User: The target is a bacterial glutaredoxin, and the binder is a nanobody. Where do they meet?

Target sequence: MDVKEETSAAKKLGAEKARELIKSASRIVVMKGKKVTTFDRKQDKPSEDEMLAAMLGTTGNLRAPTVVRGKTVLVGFNAEIYEEFLG

Starting nanobody: DVQLVESGGGLVQPGGSLRLSCAASGFTFSSAAMGWFRQAPGKEREFIGTISRSGNDPWYAVSEKGRFTISRDNSKNTLYLQMNSLRPEDTAVYYCARWRAGATSLRPGYWGQGTLVTVSS

The predicted pose of the binder on its target:
Amino acid sequence: MDVKEETSAAKKLGAEKARELIKSASRIVVMKGKKVTTFDRKQDKPSEDEMLAAMLGTTGNLRAPTVVRGKTVLVGFNAEIYEEFLG
Amino acid sequence: DVQLVESGGGLVQPGGSLRLSCAASGFTFSSAAMGWFRQAPGKEREFIGTISRSGNDPWYAVSEKGRFTISRDNSKNTLYLQMNSLRPEDTAVYYCARWRAGATSLRPGYWGQGTLVTVSS
């Protein structure tokens, strides 16, 4: 039977979307407060589970904001990092 | 005093296009990162994307790839949102925004009053 679309849409913005980003990106930068973790597919081979754990919040949704440009994904927010990318 | 004034909203049929503008004053526009948000009726405000000070590097929320284009013209102190292939789900009030320096979240320090976009047959 049909599941409530609101709940299903929220879950699709969670782990499923994060896996899509992992497959398409060459670099994923995760920002949690002052801590910045960079996953670079050429320099390090982090597991999918490791990247998902960094990208998702405690509710299983992608941490906000998540933005993309080309093959780079930014997850979370850090003003100094955003100023570097938006400078 | 910072002012952000959005315009260009209106009624459009599904599949149509609109270009929104945000006129900025009260600060040095070219030194500020800018972005767009929207809020559909009964929903939380949703981040659309942001663009670098130069205008060369737009960044989009992962949910908005492909249909929207952010640009800016620093000589006119104006931020733009080009929206194509509009769908009824895009019906919302669209807000121009500027971030505060040193912010630890994507909560802008300044908002416009918004412009309503209605996508309906």

Advisor: The site spans a target strand, T66 to R69, nearby loops including F77, and a helix running from A79 to L86. Numbering is sequential along each chain, not by an antibody scheme. Every structure and binding outcome here is computed rather than measured.

User: Binder P58 grazes target V68 and R69, while W59 lies against V67, V68, R69, T72, L74 and F85. What does P58L/W59F do?

Advisor: It is predicted to weaken binding, and no reliable pose emerges. Losing either proline's rigidity or tryptophan's broad ring could be responsible.

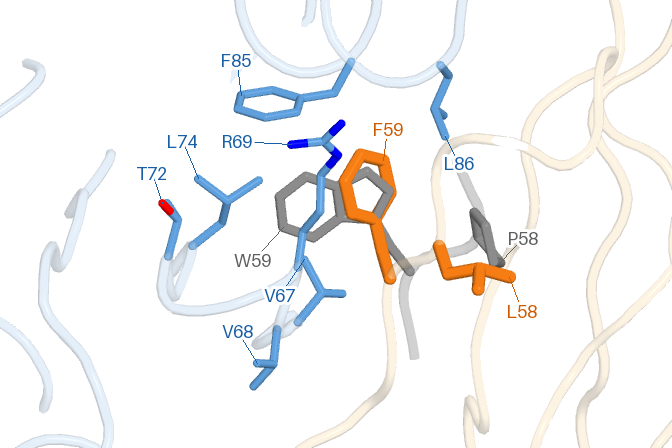
Binder P58L/W59F is shown near target V67, R69 and F85, with old side chains gray, new ones orange and target residues blue. Dashes in these pictures mark polar contacts in a single prediction; the text follows the consensus of the predictions, so the two can differ.

User: Binder R53 has a backbone hydrogen bond with target L86 and touches G87; binder L106 meets P65 and F77. What about R53Y/L106Q?

Advisor: This variant scores below the starting design. Its placement is uncertain, but polar glutamine may suit that hydrophobic patch poorly.

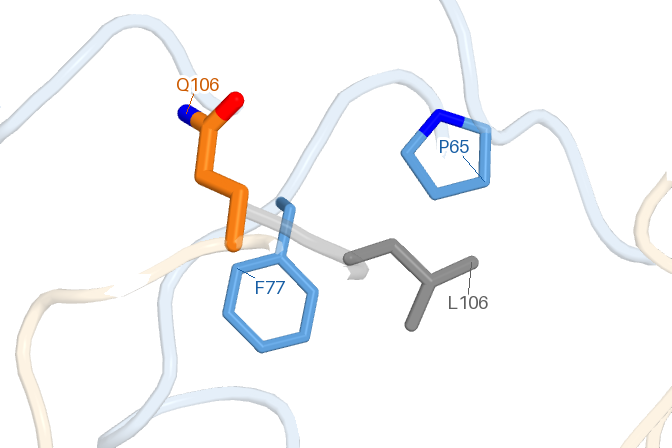
Binder L106Q is overlaid on the earlier pose beside target P65 and F77.

User: Binder T104, in CDR3, only brushes target F77. How does T104I fare?

Advisor: It is predicted to strengthen binding and becomes the current lead. I104 packs against F77, probably because a larger, nonpolar side chain suits the aromatic ring. Binder V62 also gains contact with target V68.

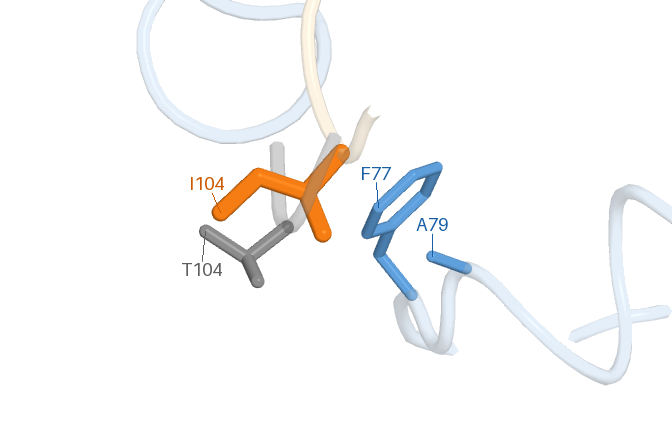
Binder T104I is shown in the new pose near target F77 and A79.

User: Binder A33 and S52 both rest on target L86. What happens with A33R/S52G?

Advisor: It scores far below the current lead, without a dependable pose. Arginine may crowd the leucine with a bulky charge, while glycine may loosen CDR2.

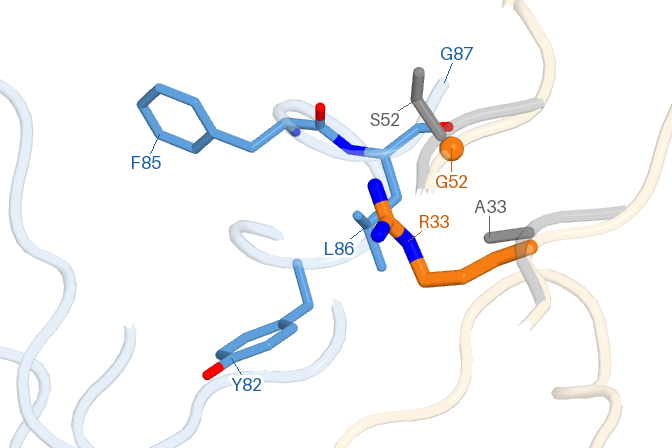
Binder A33R/S52G is overlaid on the earlier pose near target Y82, F85, L86 and G87.

User: And P58A/I104T, where binder P58 skims target V68 and R69, and I104 touches F77?

Advisor: The pair is predicted to weaken binding greatly, and its pose is unresolved. Undoing T104I probably costs something, and proline may also help shape CDR2.

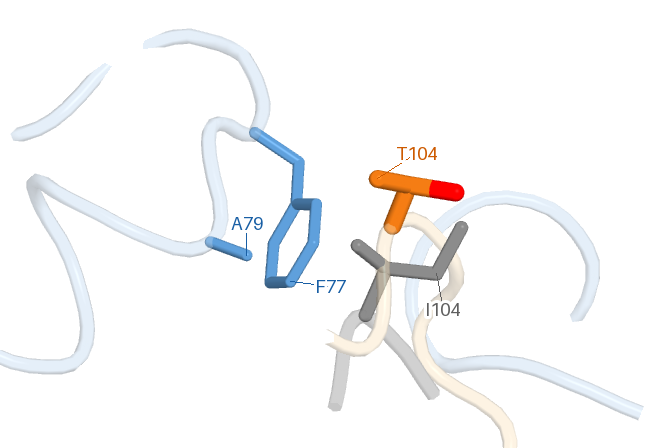
Binder I104T is overlaid on the earlier pose beside target F77 and A79.

User: Binder A33 contacts target L86, and A101 hardly reaches E83. What does A33I/A101R give?

Advisor: It scores above the current lead, and both replacements carry forward. I33 keeps the L86 contact, while R101 has no stable partner. Binder W59 gains target L86, and R53 stops packing against G87. Fuller hydrophobic packing is a plausible reason, though neither replacement is tested alone.

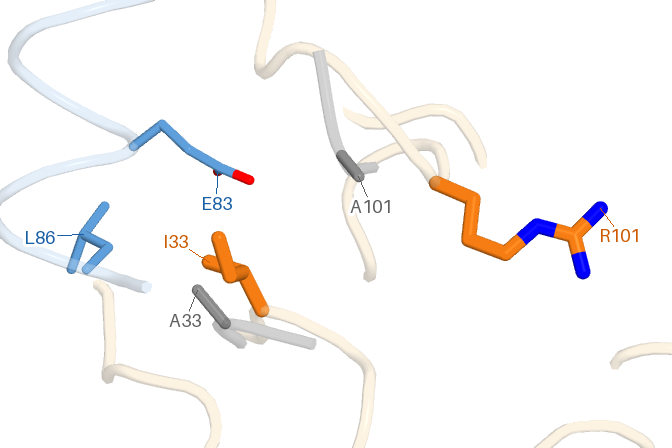
Binder A33I/A101R appears with target E83 and L86.

User: Binder P108 grazes target M1, and G109 has no lasting contact. What about P108S/G109L?

Advisor: This is predicted to strengthen binding, making it the current lead. L109 reaches target F77, while S108 makes no consistent contact. The pose shifts: binder I33, F47 and T50 gain target E83, P65 and Y82, respectively, while some contacts go, including R53's backbone bond to L86. Covering F77 may help, but so may reshaping the loop.

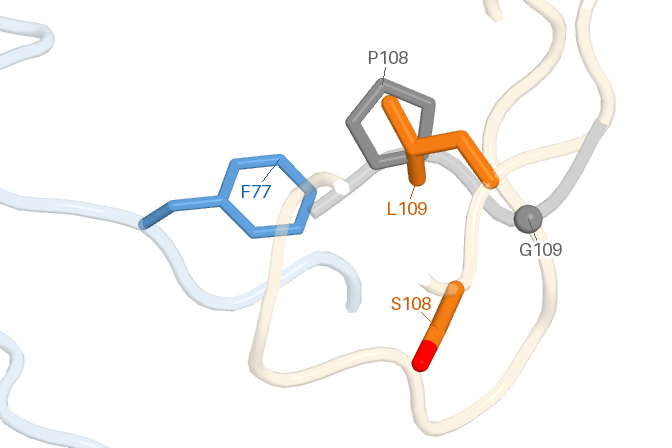
Binder P108S/G109L is shown in the new pose with target F77.

User: Binder W99 sits against target F77, A79 and Y82. How does W99L compare?

Advisor: It scores about level with the current lead and is not kept. Leucine holds those contacts and adds target E83, suggesting that this patch does not require a large ring.

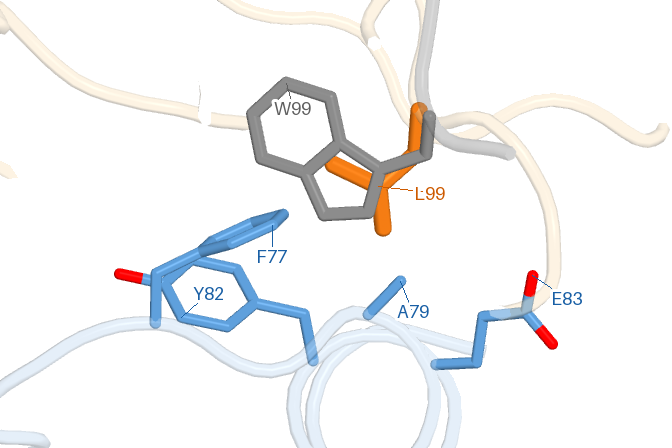
Binder W99L appears among target F77, A79, Y82 and E83.

User: Binder D57 forms a salt bridge with target R69, A103 has a backbone hydrogen bond with A79, and I104 now touches G33 and K34. What does D57N/A103Y/I104L do?

Advisor: It is predicted to weaken binding sharply, with no trustworthy pose. Asparagine removes a charge, and tyrosine may be too bulky where the backbones meet, but the effects cannot be separated.

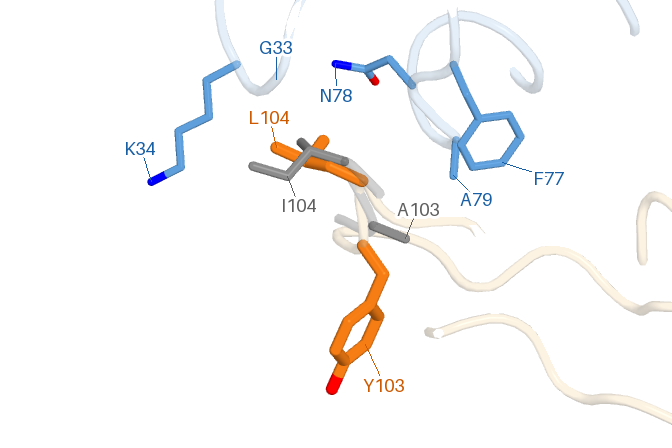
Binder A103Y/I104L is shown near target G33, K34, F77 and A79.

User: What about D57E alone, at that salt bridge to target R69?

Advisor: Predicted binding is essentially unchanged, so D57 stays. Glutamate preserves the bridge, suggesting that either acid's length fits, although binder S52 loses contact with target L86.

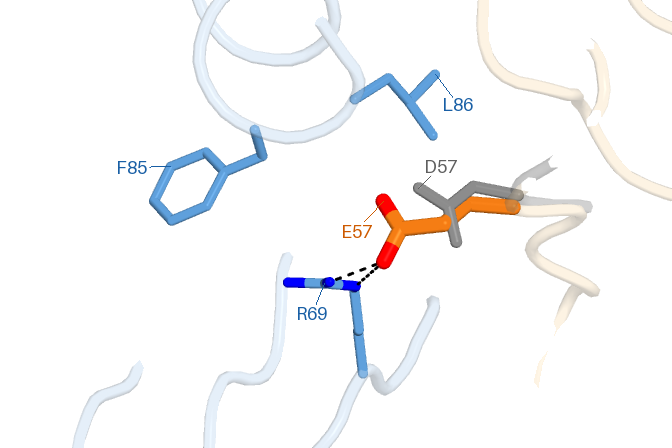
Binder D57E appears beside target R69, F85 and L86.

User: Binder I33 touches target E83 and L86; W59 covers V67, R69, L74, F85 and L86; L109 meets F77. How does I33R/W59Y/L109D fare?

Advisor: The variant scores far below the current lead and cannot be placed reliably. Putting charges beside hydrophobic L86 and F77 is a likely cost; tyrosine's own effect is unclear.

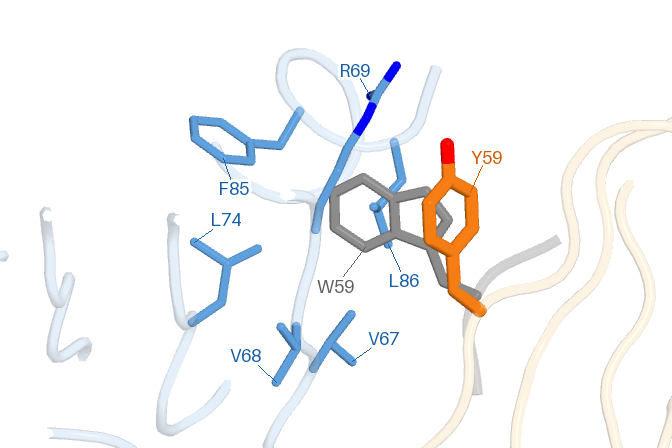
Binder W59Y is shown with target V67, R69, L74, F85 and L86.

User: Binder R53 now pairs with target E83 and bonds to G87's backbone, D57 pairs with R69, and G102 brushes E80. What about R53Y/D57S/G102K?

Advisor: These replacements are predicted to weaken binding. Y53 rests on target G87, S57 only skims R69 and L86, and K102 touches E80. That new contact apparently fails to offset the lost salt bridges.

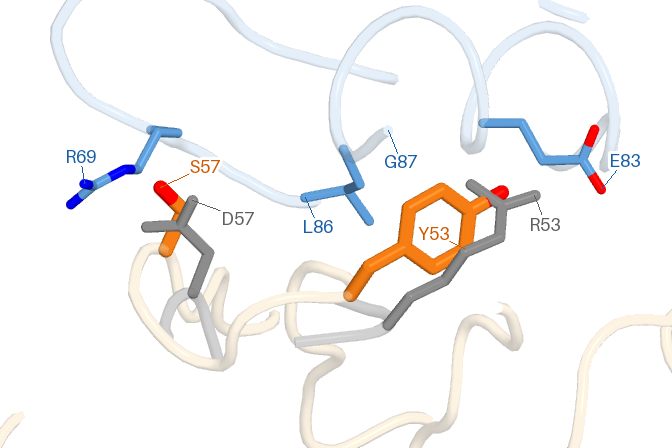
Binder R53Y/D57S appears with target R69, E83, L86 and G87.

User: Binder I51 and G102 make only glancing contact with target L86 and E80, respectively. What does I51V/G102P do?

Advisor: It scores far below the current lead. V51 still grazes L86, P102 has no steady partner, and binder R101 gains target E83. These contacts do not explain the drop; proline might strain CDR3.

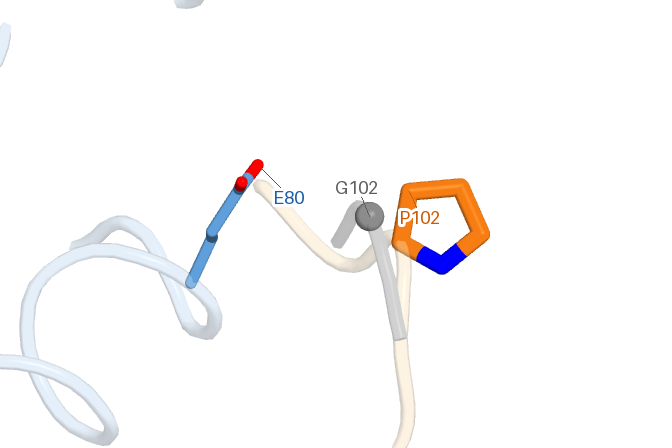
Binder G102P is shown near target E80.

User: Binder T50 lies against target Y82 and L86, while I51 skims L86 and S105 skims F77. And T50N/I51Q/S105T?

Advisor: This set is predicted to weaken binding substantially. N50 scarcely reaches Y82 and L86, Q51 loses contact, and T105 remains marginal. Binder S52 and R53 also lose their hold on target L86 and G87, so the polar amides may unsettle CDR2.

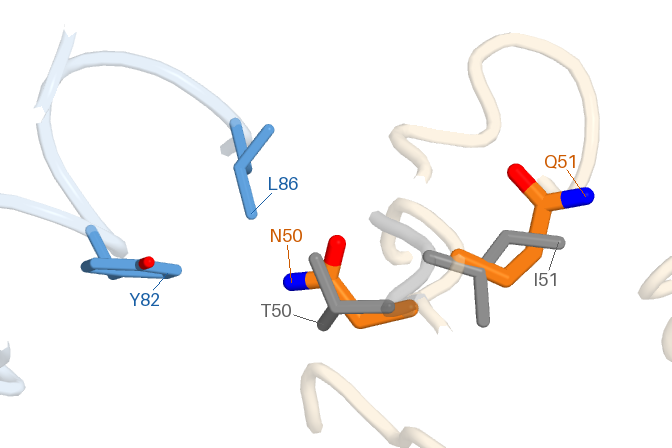
Binder T50N/I51Q appears beside target Y82 and L86.

User: Binder N56 has no stable contact, W59 spans target V67, R69, L74, F85 and L86, and W99 meets F77, A79 and Y82. What about N56D/W59Y/W99L?

Advisor: It scores above the current lead and takes its place. Y59 hydrogen-bonds to target R69 and packs against R69 and L86, L99 adds E83, and D56 remains unengaged. Binder I33 trades target L86 for G87, A103 gains F77, and T50's packing fades. Since W99L alone is neutral, the new hydrogen bond or added negative charge may explain the gain, though neither is isolated.

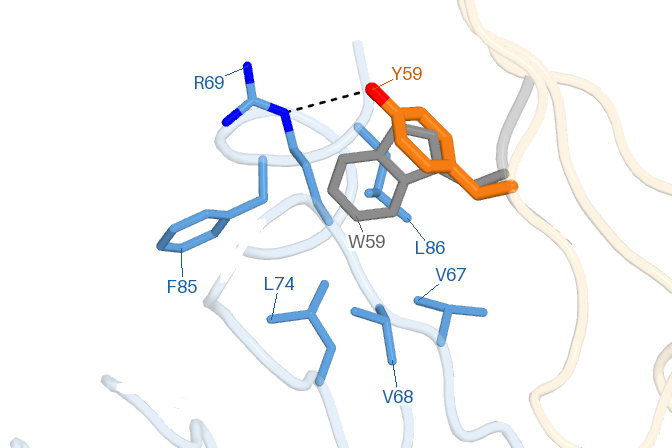
Binder W59Y appears among target V67, R69, L74, F85 and L86.

User: Binder T50 now grazes target Y82 and L86, Y59 bonds to R69, and I104 touches G33 and K34. How does T50L/Y59E/I104F compare?

Advisor: It is predicted to weaken binding greatly. Yet L50 packs against Y82 and L86, binder E59 and D57 both form salt bridges with R69, and F104 adds target N78. Binder A103 loses target F77, but the contacts hardly account for the result. Partly burying glutamate may be costly.

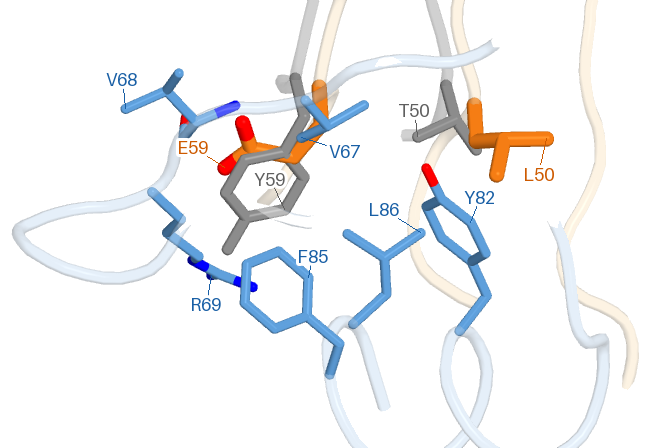
Binder T50L/Y59E is shown with target V67, R69, Y82 and L86.

User: Which design comes out best overall?

Advisor: The one carrying A33I/N56D/W59Y/W99L/A101R/T104I/P108S/G109L. It scores far above the start, and its interface is modelled with confidence.

Final sequence: DVQLVESGGGLVQPGGSLRLSCAASGFTFSSAIMGWFRQAPGKEREFIGTISRSGDDPYYAVSEKGRFTISRDNSKNTLYLQMNSLRPEDTAVYYCARLRRGAISLRSLYWGQGTLVTVSS

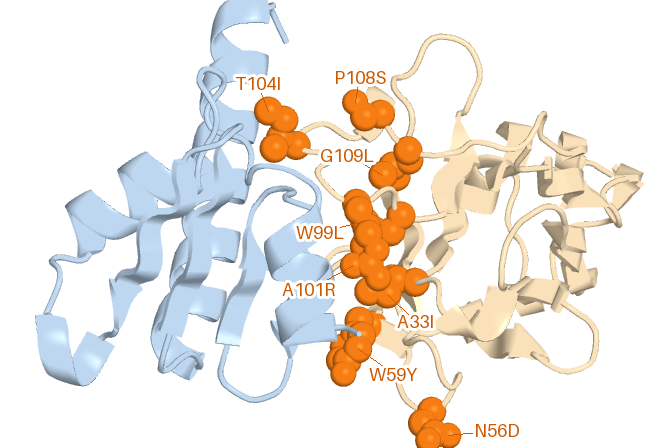
The whole final complex shows the target in pale blue and the binder in pale orange, with side chains that differ from the start as orange spheres.

User: What does this target want from a binder?

Advisor: The predictions favor nonpolar side chains around target F77, supplied by binder L99, A103, L106 and L109, with tryptophan also tolerated at 99. Isoleucine is preferred to threonine at binder 104, the only gain isolated to one replacement, although it ends up against target G33 and K34.

Near the end of the target helix, they favor hydrophobic I33 on the binder and positively charged R53 opposite target E83. Along the strand, binder Y59 offers target R69 a ring and a hydrogen bond, while framework F47 and V62 pack against target V67. Backbone hydrogen bonds join binder V62 to target T66 and binder A103 to target A79.

The predictions disfavor variants with charges at binder 33, 59 or 109, polar amides at 50, 51 or 106, proline at 102, a bulky ring at 103, or a replacement for P58. Those warnings all come from combined replacements, so each is tentative. Extra contacts alone do not ensure stronger predicted binding.